We start with a nanobody of 125 residues, sitting against purine nucleoside phosphorylase from an Omnitrophica bacterium. Every structure here is a computed model, and every binding outcome is a prediction drawn from such models, with nothing measured.

Here is the target: MTLLQSDLLLQVPTVIHGFTTKREDLPDWGNVSLIQGDPSHALDNRAKNTTTLDIPPEHLTFSLQEHGTTIRRVSVADRGAGSDSPESSLPPADGLIANEPGLPLAIMVADCACILIAERNGQAVGAFHSGWRGTFENMAEAAVRSFQSLFGIPPVDLAAWISPMICGNCFEVGGDVWKKFEERWGRDHLLENPLRVNLPGLIGTQLVQAGIEPSNVENSGACTFEEENLFSHRRGETPNGRMMGFISIKK

And here is the starting binder: EVQLVESGGGLVQPGGSLRLSCAASGFSIDDYDMYWVRQAPGKGLEWVSEILWVLGYTKYPQSVRGRFTISRDNAKNTLYLQMNSLRPEDTAVYYCAKKRQGLFLGESRNEFDVRGQGTLVTVSS

Co-folded model of the target and the binder:
Amino acid sequence: MTLLQSDLLLQVPTVIHGFTTKREDLPDWGNVSLIQGDPSHALDNRAKNTTTLDIPPEHLTFSLQEHGTTIRRVSVADRGAGSDSPESSLPPADGLIANEPGLPLAIMVADCACILIAERNGQAVGAFHSGWRGTFENMAEAAVRSFQSLFGIPPVDLAAWISPMICGNCFEVGGDVWKKFEERWGRDHLLENPLRVNLPGLIGTQLVQAGIEPSNVENSGACTFEEENLFSHRRGETPNGRMMGFISIKK
Amino acid sequence: EVQLVESGGGLVQPGGSLRLSCAASGFSIDDYDMYWVRQAPGKGLEWVSEILWVLGYTKYPQSVRGRFTISRDNAKNTLYLQMNSLRPEDTAVYYCAKKRQGLFLGESRNEFDVRGQGTLVTVSS
């Protein structure tokens, strides 16, 4: 199984993480969403991607993602929410954070970012969904602040990885969205002809502005729209599959 | 396929200037931390500049600070090293590298992933 992994997060030996890919050799090209495509294939694909890391797929913990900035602290009592059905997911949140071992947090995407964050000694981890709305509302800042407010962890002790997502070259937007970003975030991450927003670049800036050391902010560097081995909602695939990013403290 | 092609080296007198170029293909340079490293005759690799993907922060060792400037042109997918006030000690083969990441905490002596042939800079009267 080919998982994408962060070079930065691999330096935290007590933390396990990964990001699934689109694969022609798997049912539904490796889709992991119980809603998109055949649920039995998604369960099988989740298992194929997680057992190589000693993560039981039934321990994967999900929330109902709604493209907001709500972050939920997760405990062992929540473990496995959403793992076998969408109805068992945690209440709406676009970020999950935990300081307990054996609790894999998961975020599903196809063009939106999954931001994976770990404390430098593996004391806490989080997974955060940031599409254009979450990016506009600064989910990155909310994520960093949650480590401080919930666990007393200063931003300088964090490392962050931005998953594959739709890149600035591909993320065309309407003039109204483009102007909203210009007004709130300035022009540094805006492109023209056609009008586009560089969401990965802006997320990186937001993480640094929130206090993560610049050398501890990693970009995967892959564009979901351009890479055929990644699902992209914007590209218009059938089935409209999903990838997941996941992170856990080792038991 | 990731490729990095260095150019712009040559013979220059002490106090002179050169601008090195690194043409990248197979990836976008604005998505990665990028480096210039050099290897003087009989010596190991020494990093001489870094530009981080995020915000374009730059770092330099004391030996070149104030004299060397790393920059990039995303439209050309090209990394540059402007070298001013050159000294005989700057004589080396210069390489660019895509190698990531500073270690989480302080001291980084990461192995540099040198991919190109480099470009020779000779500083001599």
């Amino acid at each position: 199984m080919t998982l994408l992994q962060s070079d930065l997060l691999l330096q935290v030996p007590t933390v396990i993480h990964g990001f699934t890919t689109k694969r022609e050799d798997l049912p539904d090209w490796g889709n992991v969403s119980l809603i998109q495509g055949d649920p039995s294939h998604a369960l099988d694909n989740r298992a194929k991607n997680t057992t190589t890391l000693d993560i039981p797929p039934e321990h994967l913990t999900f929330s109902l993602q709604e493209h907001g900035t709500t972050i939920r602290r997760v405990s062992v009592a929540d473990r496995g929410a959403g793992s076998d059905s969408p109805e068992s997911s945690l209440p709406p949140a676009d970020g999950l954070i935990a300081n307990e071992p054996g609790l894999p947090l998961a975020i599903m995407v196809a063009d939106c970012a999954c931001i994976l964050i770990a404390e430098r000694n593996g004391q806490a981890v989080g997974a955060f969904h940031s599409g254009w709305r979450g990016t506009f509302e600064n989910m990155a800042e909310a994520a960093v602040r949650s480590f401080q407010s919930l666990f007393g962890i200063p931003p300088v002790d964090l490392a962050a990885w931005i998953s594959p997502m739709i890149c600035g070259n591909c993320f065309e937007v309407g003039g109204d969205v483009w102007k909203k970003f210009e007004e709130r975030w300035g022009r540094d991450h805006l492109l023209e002809n056609p009008l586009r927003v560089n969401l990965p670049g802006l997320i990186g800036t937001q993480l640094v502005q929130a206090g993560i050391e610049p050398s501890n902010v990693e970009n995967s560097g892959a564009c979901t729209f351009e890479e055929e081995n990644l699902f992209s909602h914007r590209r218009g695939e059938t089935p409209n599959g999903r990838m997941m990013g996941f992170i856990s403290i080792k038991k | 396929e990731v490729q990095l092609v260095e150019s712009g080296g040559g013979l220059v007198q002490p106090g002179g200037s050169l601008r090195l170029s690194c043409a990248a293909s197979g990836f976008s340079i604005d998505d990665y931390d990028m480096y210039w490293v050099r290897q003087a005759p009989g010596k190991g690799l020494e990093w001489v500049s870094e530009i981080l993907w995020v915000l374009g922060y730059t770092k330099y060792p004391q030996s070149v600070r104030g004299r060397f400037t790393i920059s990039r042109d995303n439209a050309k997918n090209t990394l540059y090293l402007q070298m001013n006030s050159l000294r005989p000690e700057d004589t080396a083969v210069y390489y660019c590298a895509k190698k990531r990441q500073g270690l989480f905490l302080g001291e980084s002596r990461n192995e540099f992933d040198v991919r190109g042939q480099g470009t020779l800079v000779t500083v001599s009267s």

I number each chain sequentially, without an antibody scheme. In the binder's CDR2, Trp53 lies against target Ile162, Gly204, Val217 and Asn219, and hydrogen-bonds to the Val217 backbone. Its neighbors Leu52, Val54, Leu55 and Tyr57 between them cover target Pro214 and the helix bearing Gly204, Thr205 and Val208. In CDR1, Asp31 hydrogen-bonds to target Asn219. In CDR3, Phe104 and Leu105 rest on target Arg120, with Phe104 also reaching Val12 and Ala159.

Our first mutant is p.Tyr32Phe/p.Gly102Ala, and as a result of these changes, predicted affinity increases greatly. Binder Tyr32 only grazes target Ser220 and Gly221; without its hydroxyl, the ring settles onto Gly221. In CDR3, Gly102 hardly meets the target, whereas Ala102 sits against its Leu4 and Ser220. Binder Trp53 also gains target Pro200. A glycine exposes flat backbone to a ring, and alanine can stiffen a loop, so either change could be helping. We carry both forward.

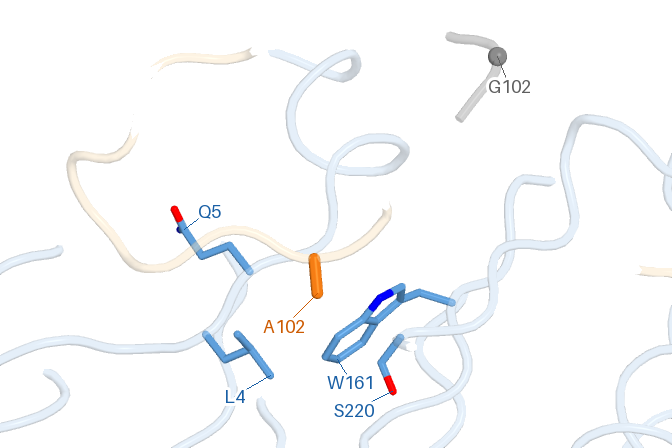
Here is p.Gly102Ala, with the old residue in gray, the new one in orange, and target Leu4, Gln5, Trp161 and Ser220 in blue. Here and below, any dashes link polar atoms that lie close in one sampled model; a bond that most other predictions lack is treated as absent in the text.

The p.Phe32Leu/p.Arg100Gln form of the binder probably grips the target less tightly than the best design so far, according to the prediction. Leu32 merely skims the target loop around Gly221, where the phenyl ring had rested. Binder position 100 is marginal either way, though glutamine removes a positive charge near target Asp7 and Glu218. The lost ring or the lost charge might matter, and we keep neither change.

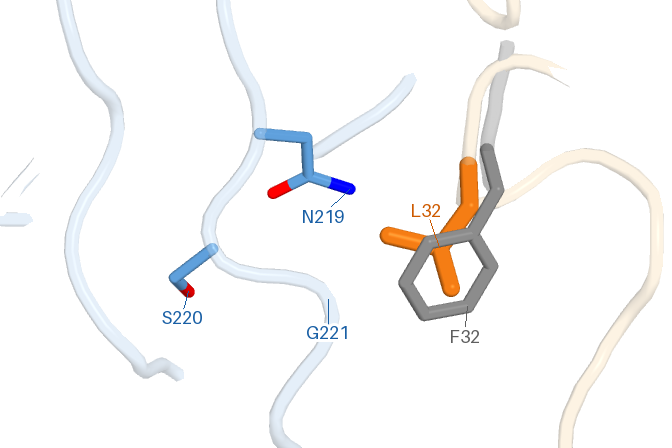
This is p.Phe32Leu beside target Asn219, Ser220 and Gly221.

With p.Leu103Ser, the modeled complex seems more loosely bound. This CDR3 residue keeps its backbone hydrogen bond to target Gln5, but trades leucine's packing against target Asp7 for a hydrogen bond to it. A small polar group has to give up water to make such a bond, so the gain may not repay the lost packing. Leucine stays.

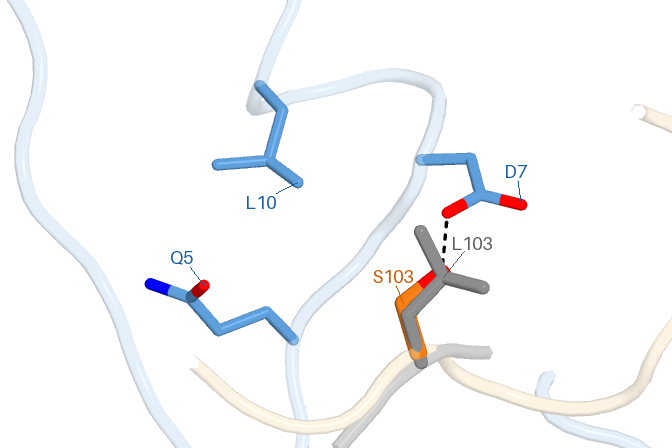
Target Gln5, Asp7 and Leu10 are shown around p.Leu103Ser.

Once p.Leu105Gln is in the sequence, affinity is expected to be far lower. In the best design so far, binder Leu105 pairs backbone to backbone with target Leu3. Gln105 instead just brushes target Ser215, and the whole pose moves. Binder Leu103 loses its bond to target Gln5 and meets Leu8 and Gln11, while binder Phe104 leaves target Leu4 and Trp53 leaves Pro200. Glutamine has the same backbone, so I infer that the leucine side chain helps hold CDR3 along the target's N-terminus. We drop this change.

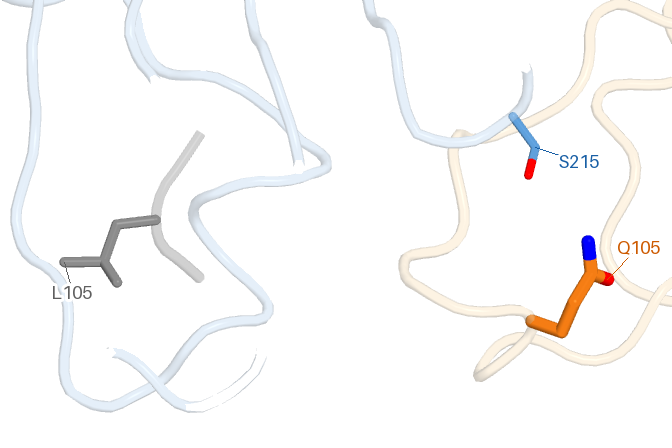
Here p.Leu105Gln appears with target Ser215.

The modeled complex suggests that p.Leu55Asn/p.Gln101Arg, versus the best design so far, greatly loosens binding. Binder Leu55 covers Val208 on the target helix, whereas the polar Asn55 lies against Pro214. In CDR3, Gln101 has hydrogen bonds to target Trp161 and Asn219 and leans on Glu218; Arg101 exchanges these for contact with Gly221 and a salt bridge to Glu227. Uncovering a hydrophobic valine is a plausible cost, but this pair cannot assign the blame. Neither change is kept.

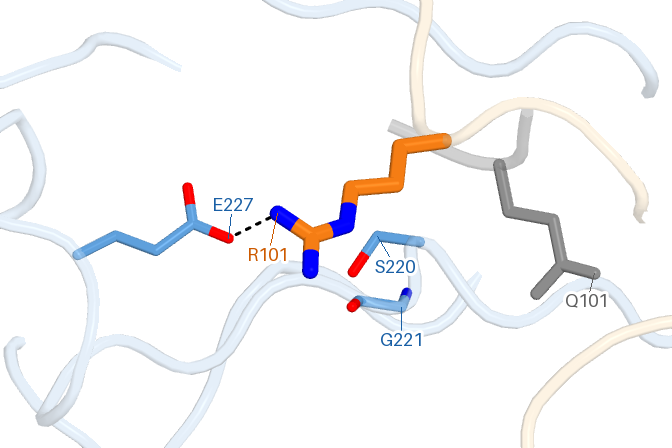
This view shows p.Gln101Arg with target Ser220, Gly221 and Glu227.

As a result of p.Gln101Lys, predicted affinity holds about level. Like arginine, lysine gives up the glutamine's contacts and forms a salt bridge with target Glu227. Next door, binder Ala102 gains a backbone hydrogen bond to target Ser220. That looks like an even trade, and it casts suspicion on Asn55 in the previous mutant, although lysine and arginine are not interchangeable. We stay with Gln101.

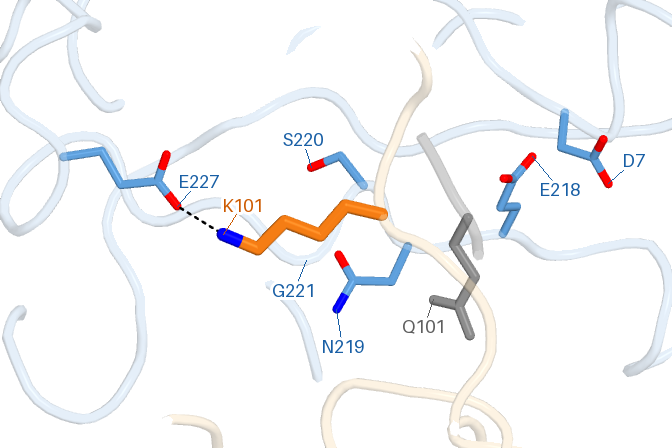
Here is p.Gln101Lys among target Asp7, Glu218, Asn219, Ser220 and Glu227.

The p.Leu103Tyr/p.Phe104Ile form of the binder is predicted to grip the target more tightly. Tyr103 does what leucine did, bonding to the backbone of target Gln5 and lying against Asp7. Ile104 touches target Met1, where phenylalanine had covered Thr2 and Leu4. Tyrosine's broad ring and polar tip may suit the surface by an aspartate, but the contacts alone don't explain the gain. Both changes enter the best design so far.

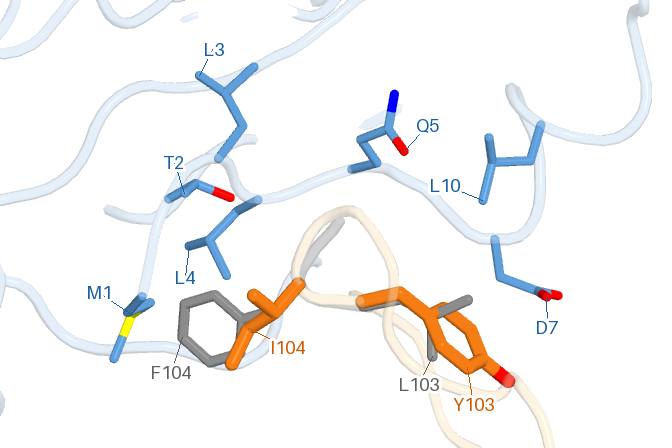
The pair p.Leu103Tyr/p.Phe104Ile is shown along target Met1 through Gln5, with Asp7 and Leu10.

With p.Val54Ala, the computed complex seems far more loosely bound. In CDR2, Val54 fits among target Gly204, Val208 and Pro214, between a helix and a loop. The alanine mutant cannot be placed reliably, so I have no new contacts to describe. Presumably valine's branched side chain fills a hydrophobic space that a lone methyl cannot. Valine remains.

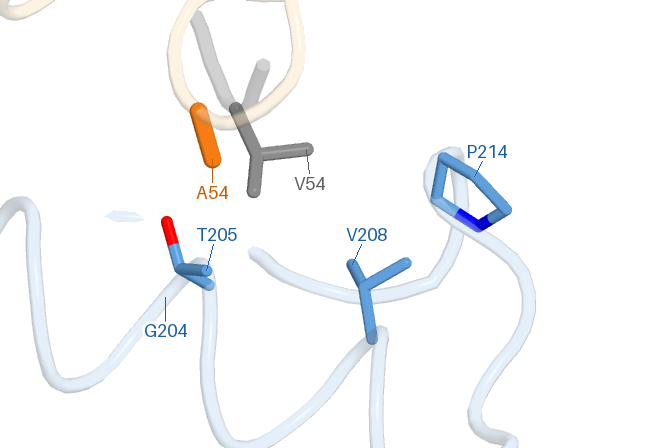
Here p.Val54Ala is laid onto the earlier pose, near target Gly204, Thr205, Val208 and Pro214.

Once p.Asp31Tyr is in the sequence, predicted affinity is higher. At this stage, binder Asp31 offers only a hydrogen bond from its backbone to target Asn219. Tyr31 reaches across to target Cys167, Asn198 and Pro200, and hydrogen-bonds to Asn198 and the Gly168 backbone. This patch mixes nonpolar surface with polar groups, which likely suits a ring tipped with a hydroxyl. We take Tyr31 with us.

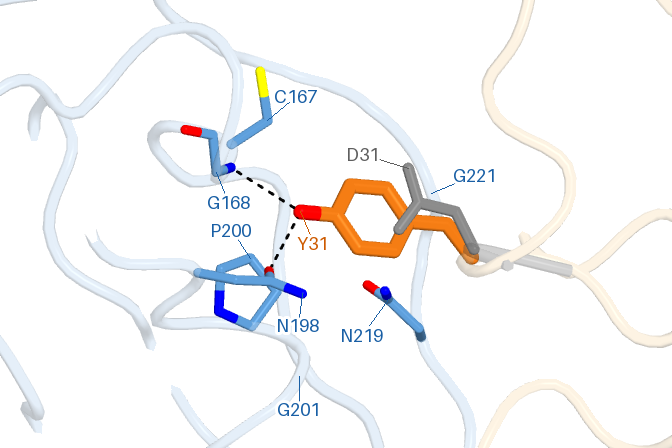
This is p.Asp31Tyr with target Cys167, Gly168, Asn198, Pro200 and Asn219.

The modeled complex suggests that p.Tyr103Leu, versus the best design so far, sharply loosens binding. The backbone bond to target Gln5 and the packing on Asp7 both go, leaving Leu103 in faint contact with target Leu3. Binder Tyr31 gains target Asn219, but binder Trp53, Gln101 and Ala102 all lose ground. Leucine made that Gln5 bond in earlier designs, so its behavior apparently depends on the surrounding sequence. Here the single change argues for tyrosine, and we keep it.

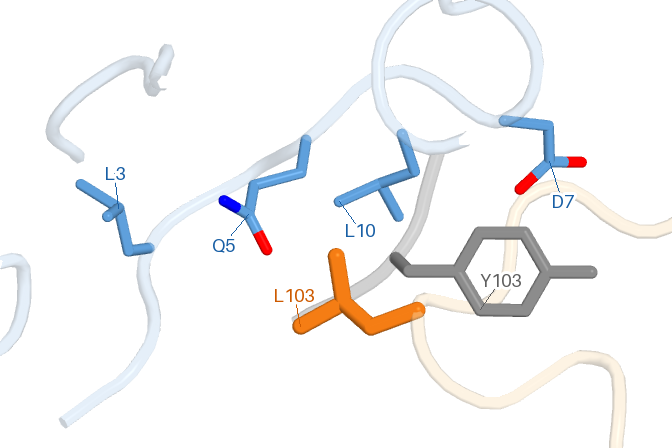
Target Leu3, Gln5, Asp7 and Leu10 are drawn with p.Tyr103Leu.

As a result of p.Arg109Ser, predicted affinity decreases steeply. Further along CDR3, Arg109 forms a salt bridge with target Asp7 and lies against Leu10, while serine makes no lasting contact. Binder Gln101 also loses its hydrogen bonds and Ala102 leaves target Ser220, though Tyr31 picks up target Asn219. Arginine's charge and reach seem to secure this end of the loop, so it stays.

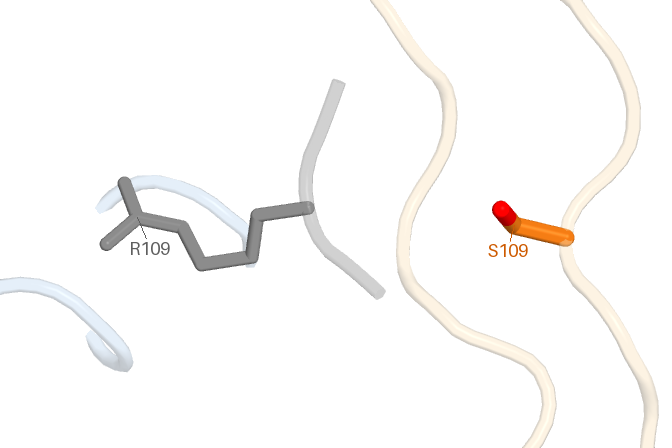
Here is p.Arg109Ser, with no target residue near enough to draw.

The p.Phe32Lys form of the binder is predicted to grip the target far less tightly. Lysine replaces the ring's packing on target Gly221 with hydrogen bonds to the backbone of Asn219 and Ser220. Some contacts appear elsewhere, but binder Leu55 loses target Thr205, and binder Gln101 loses target Trp161 and Glu218. Taken with the earlier tyrosine and leucine, this suggests that a flat, wholly nonpolar ring suits this spot. We retain Phe32.

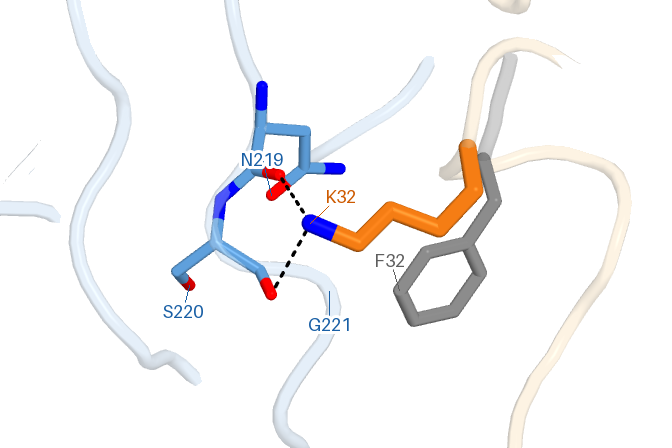
This view places p.Phe32Lys by target Asn219, Ser220 and Gly221.

With p.Trp53Ser/p.Ile104Phe, the modeled complex seems much more loosely bound. No dependable pose emerges, so we can only consider what is removed. Binder Trp53 spans target Ile162, Pro200, Gly204 and the strand from Val217 to Asn219, while Ile104 touches just Met1. Serine could hardly cover an indole's footprint, which makes it the likelier cause, though this pair alone cannot establish that. We set the mutant aside.

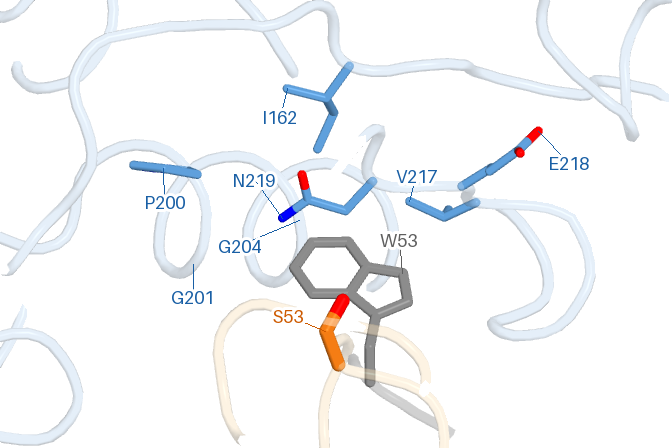
Here is p.Trp53Ser amid target Ile162, Pro200, Gly204 and Val217 through Asn219.

Once p.Ile104Phe is in the sequence by itself, affinity is expected to be higher. Binder residue 104 moves from target Met1 to Leu4, a good nonpolar partner for a ring. Binder Ala102 also switches to Leu4 from target Ser220, and the Gln101 backbone bonds to target Asp7 instead of Trp161. We adopt Phe104. This points to Ser53 as the trouble in the previous mutant, and to Tyr103 as the likely source of the gain when it arrived with Ile104.

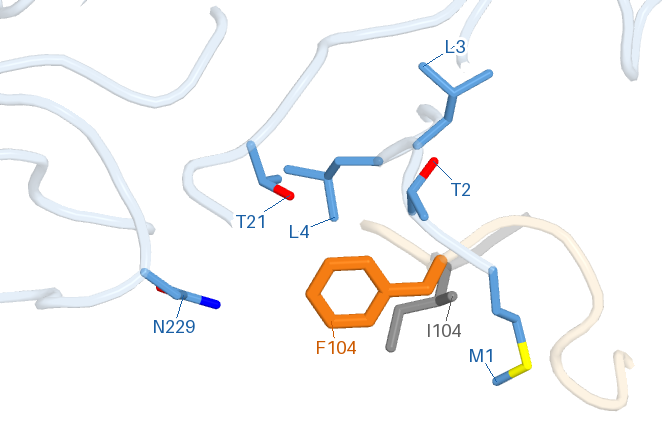
The change p.Ile104Phe is shown with target Met1 through Leu4, Thr21 and Asn229.

The modeled complex suggests that p.Tyr31Glu/p.Tyr103Arg, versus the best design so far, loosens binding a great deal. Glu31 abandons the patch around target Asn198, making only a backbone hydrogen bond to Asn219. Arg103 keeps the bond to target Gln5 and forms a salt bridge with Asp7, but binder Gln101 loses target Asp7 and Glu218, and Arg109 loses Leu10. The new charge pair apparently cannot offset the losses, though we cannot divide the cost between the changes. Both tyrosines stay.

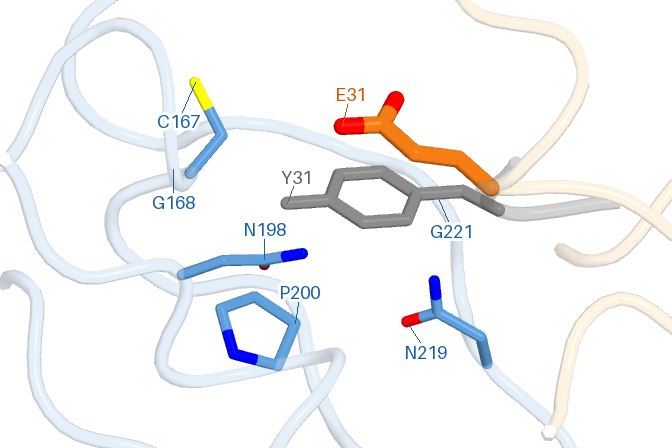
This is p.Tyr31Glu with target Cys167, Gly168, Asn198, Pro200 and Asn219.

So the best design overall is p.Asp31Tyr/p.Tyr32Phe/p.Gly102Ala/p.Leu103Tyr, with position 104 back at its original phenylalanine. It is predicted to bind far better than the start, through a confidently modeled interface.

Its sequence is: EVQLVESGGGLVQPGGSLRLSCAASGFSIDYFDMYWVRQAPGKGLEWVSEILWVLGYTKYPQSVRGRFTISRDNAKNTLYLQMNSLRPEDTAVYYCAKKRQAYFLGESRNEFDVRGQGTLVTVSS

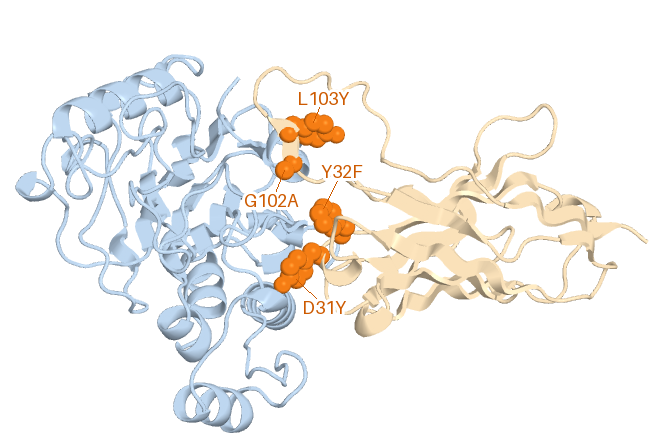
The whole final complex shows the target in pale blue and the binder in pale orange, with the side chains that differ from the start as orange spheres.

What, then, does this target want from a binder? In CDR2, the predictions favor hydrophobic bulk: Trp53 spanning helix and strand, branched Val54 beside target Val208 and Pro214, and probably Leu55 on the helix. In CDR1 they favor rings, with Tyr31 packing and hydrogen-bonding around target Asn198, and Phe32 lying on Gly221.

In CDR3, they favor a backbone paired with the target's N-terminal segment, supported by Tyr103, Phe104 and Leu105, and perhaps by the small Ala102. They also favor the long, positive Arg109 at target Asp7, while position 101 accepts glutamine or lysine about equally.

What they advise against is shrinking these anchors or trading their packing for polar groups. Several mutants gain a hydrogen bond or a salt bridge and are still predicted to bind less well, so before you count a new bond as progress, ask what the old side chain was covering.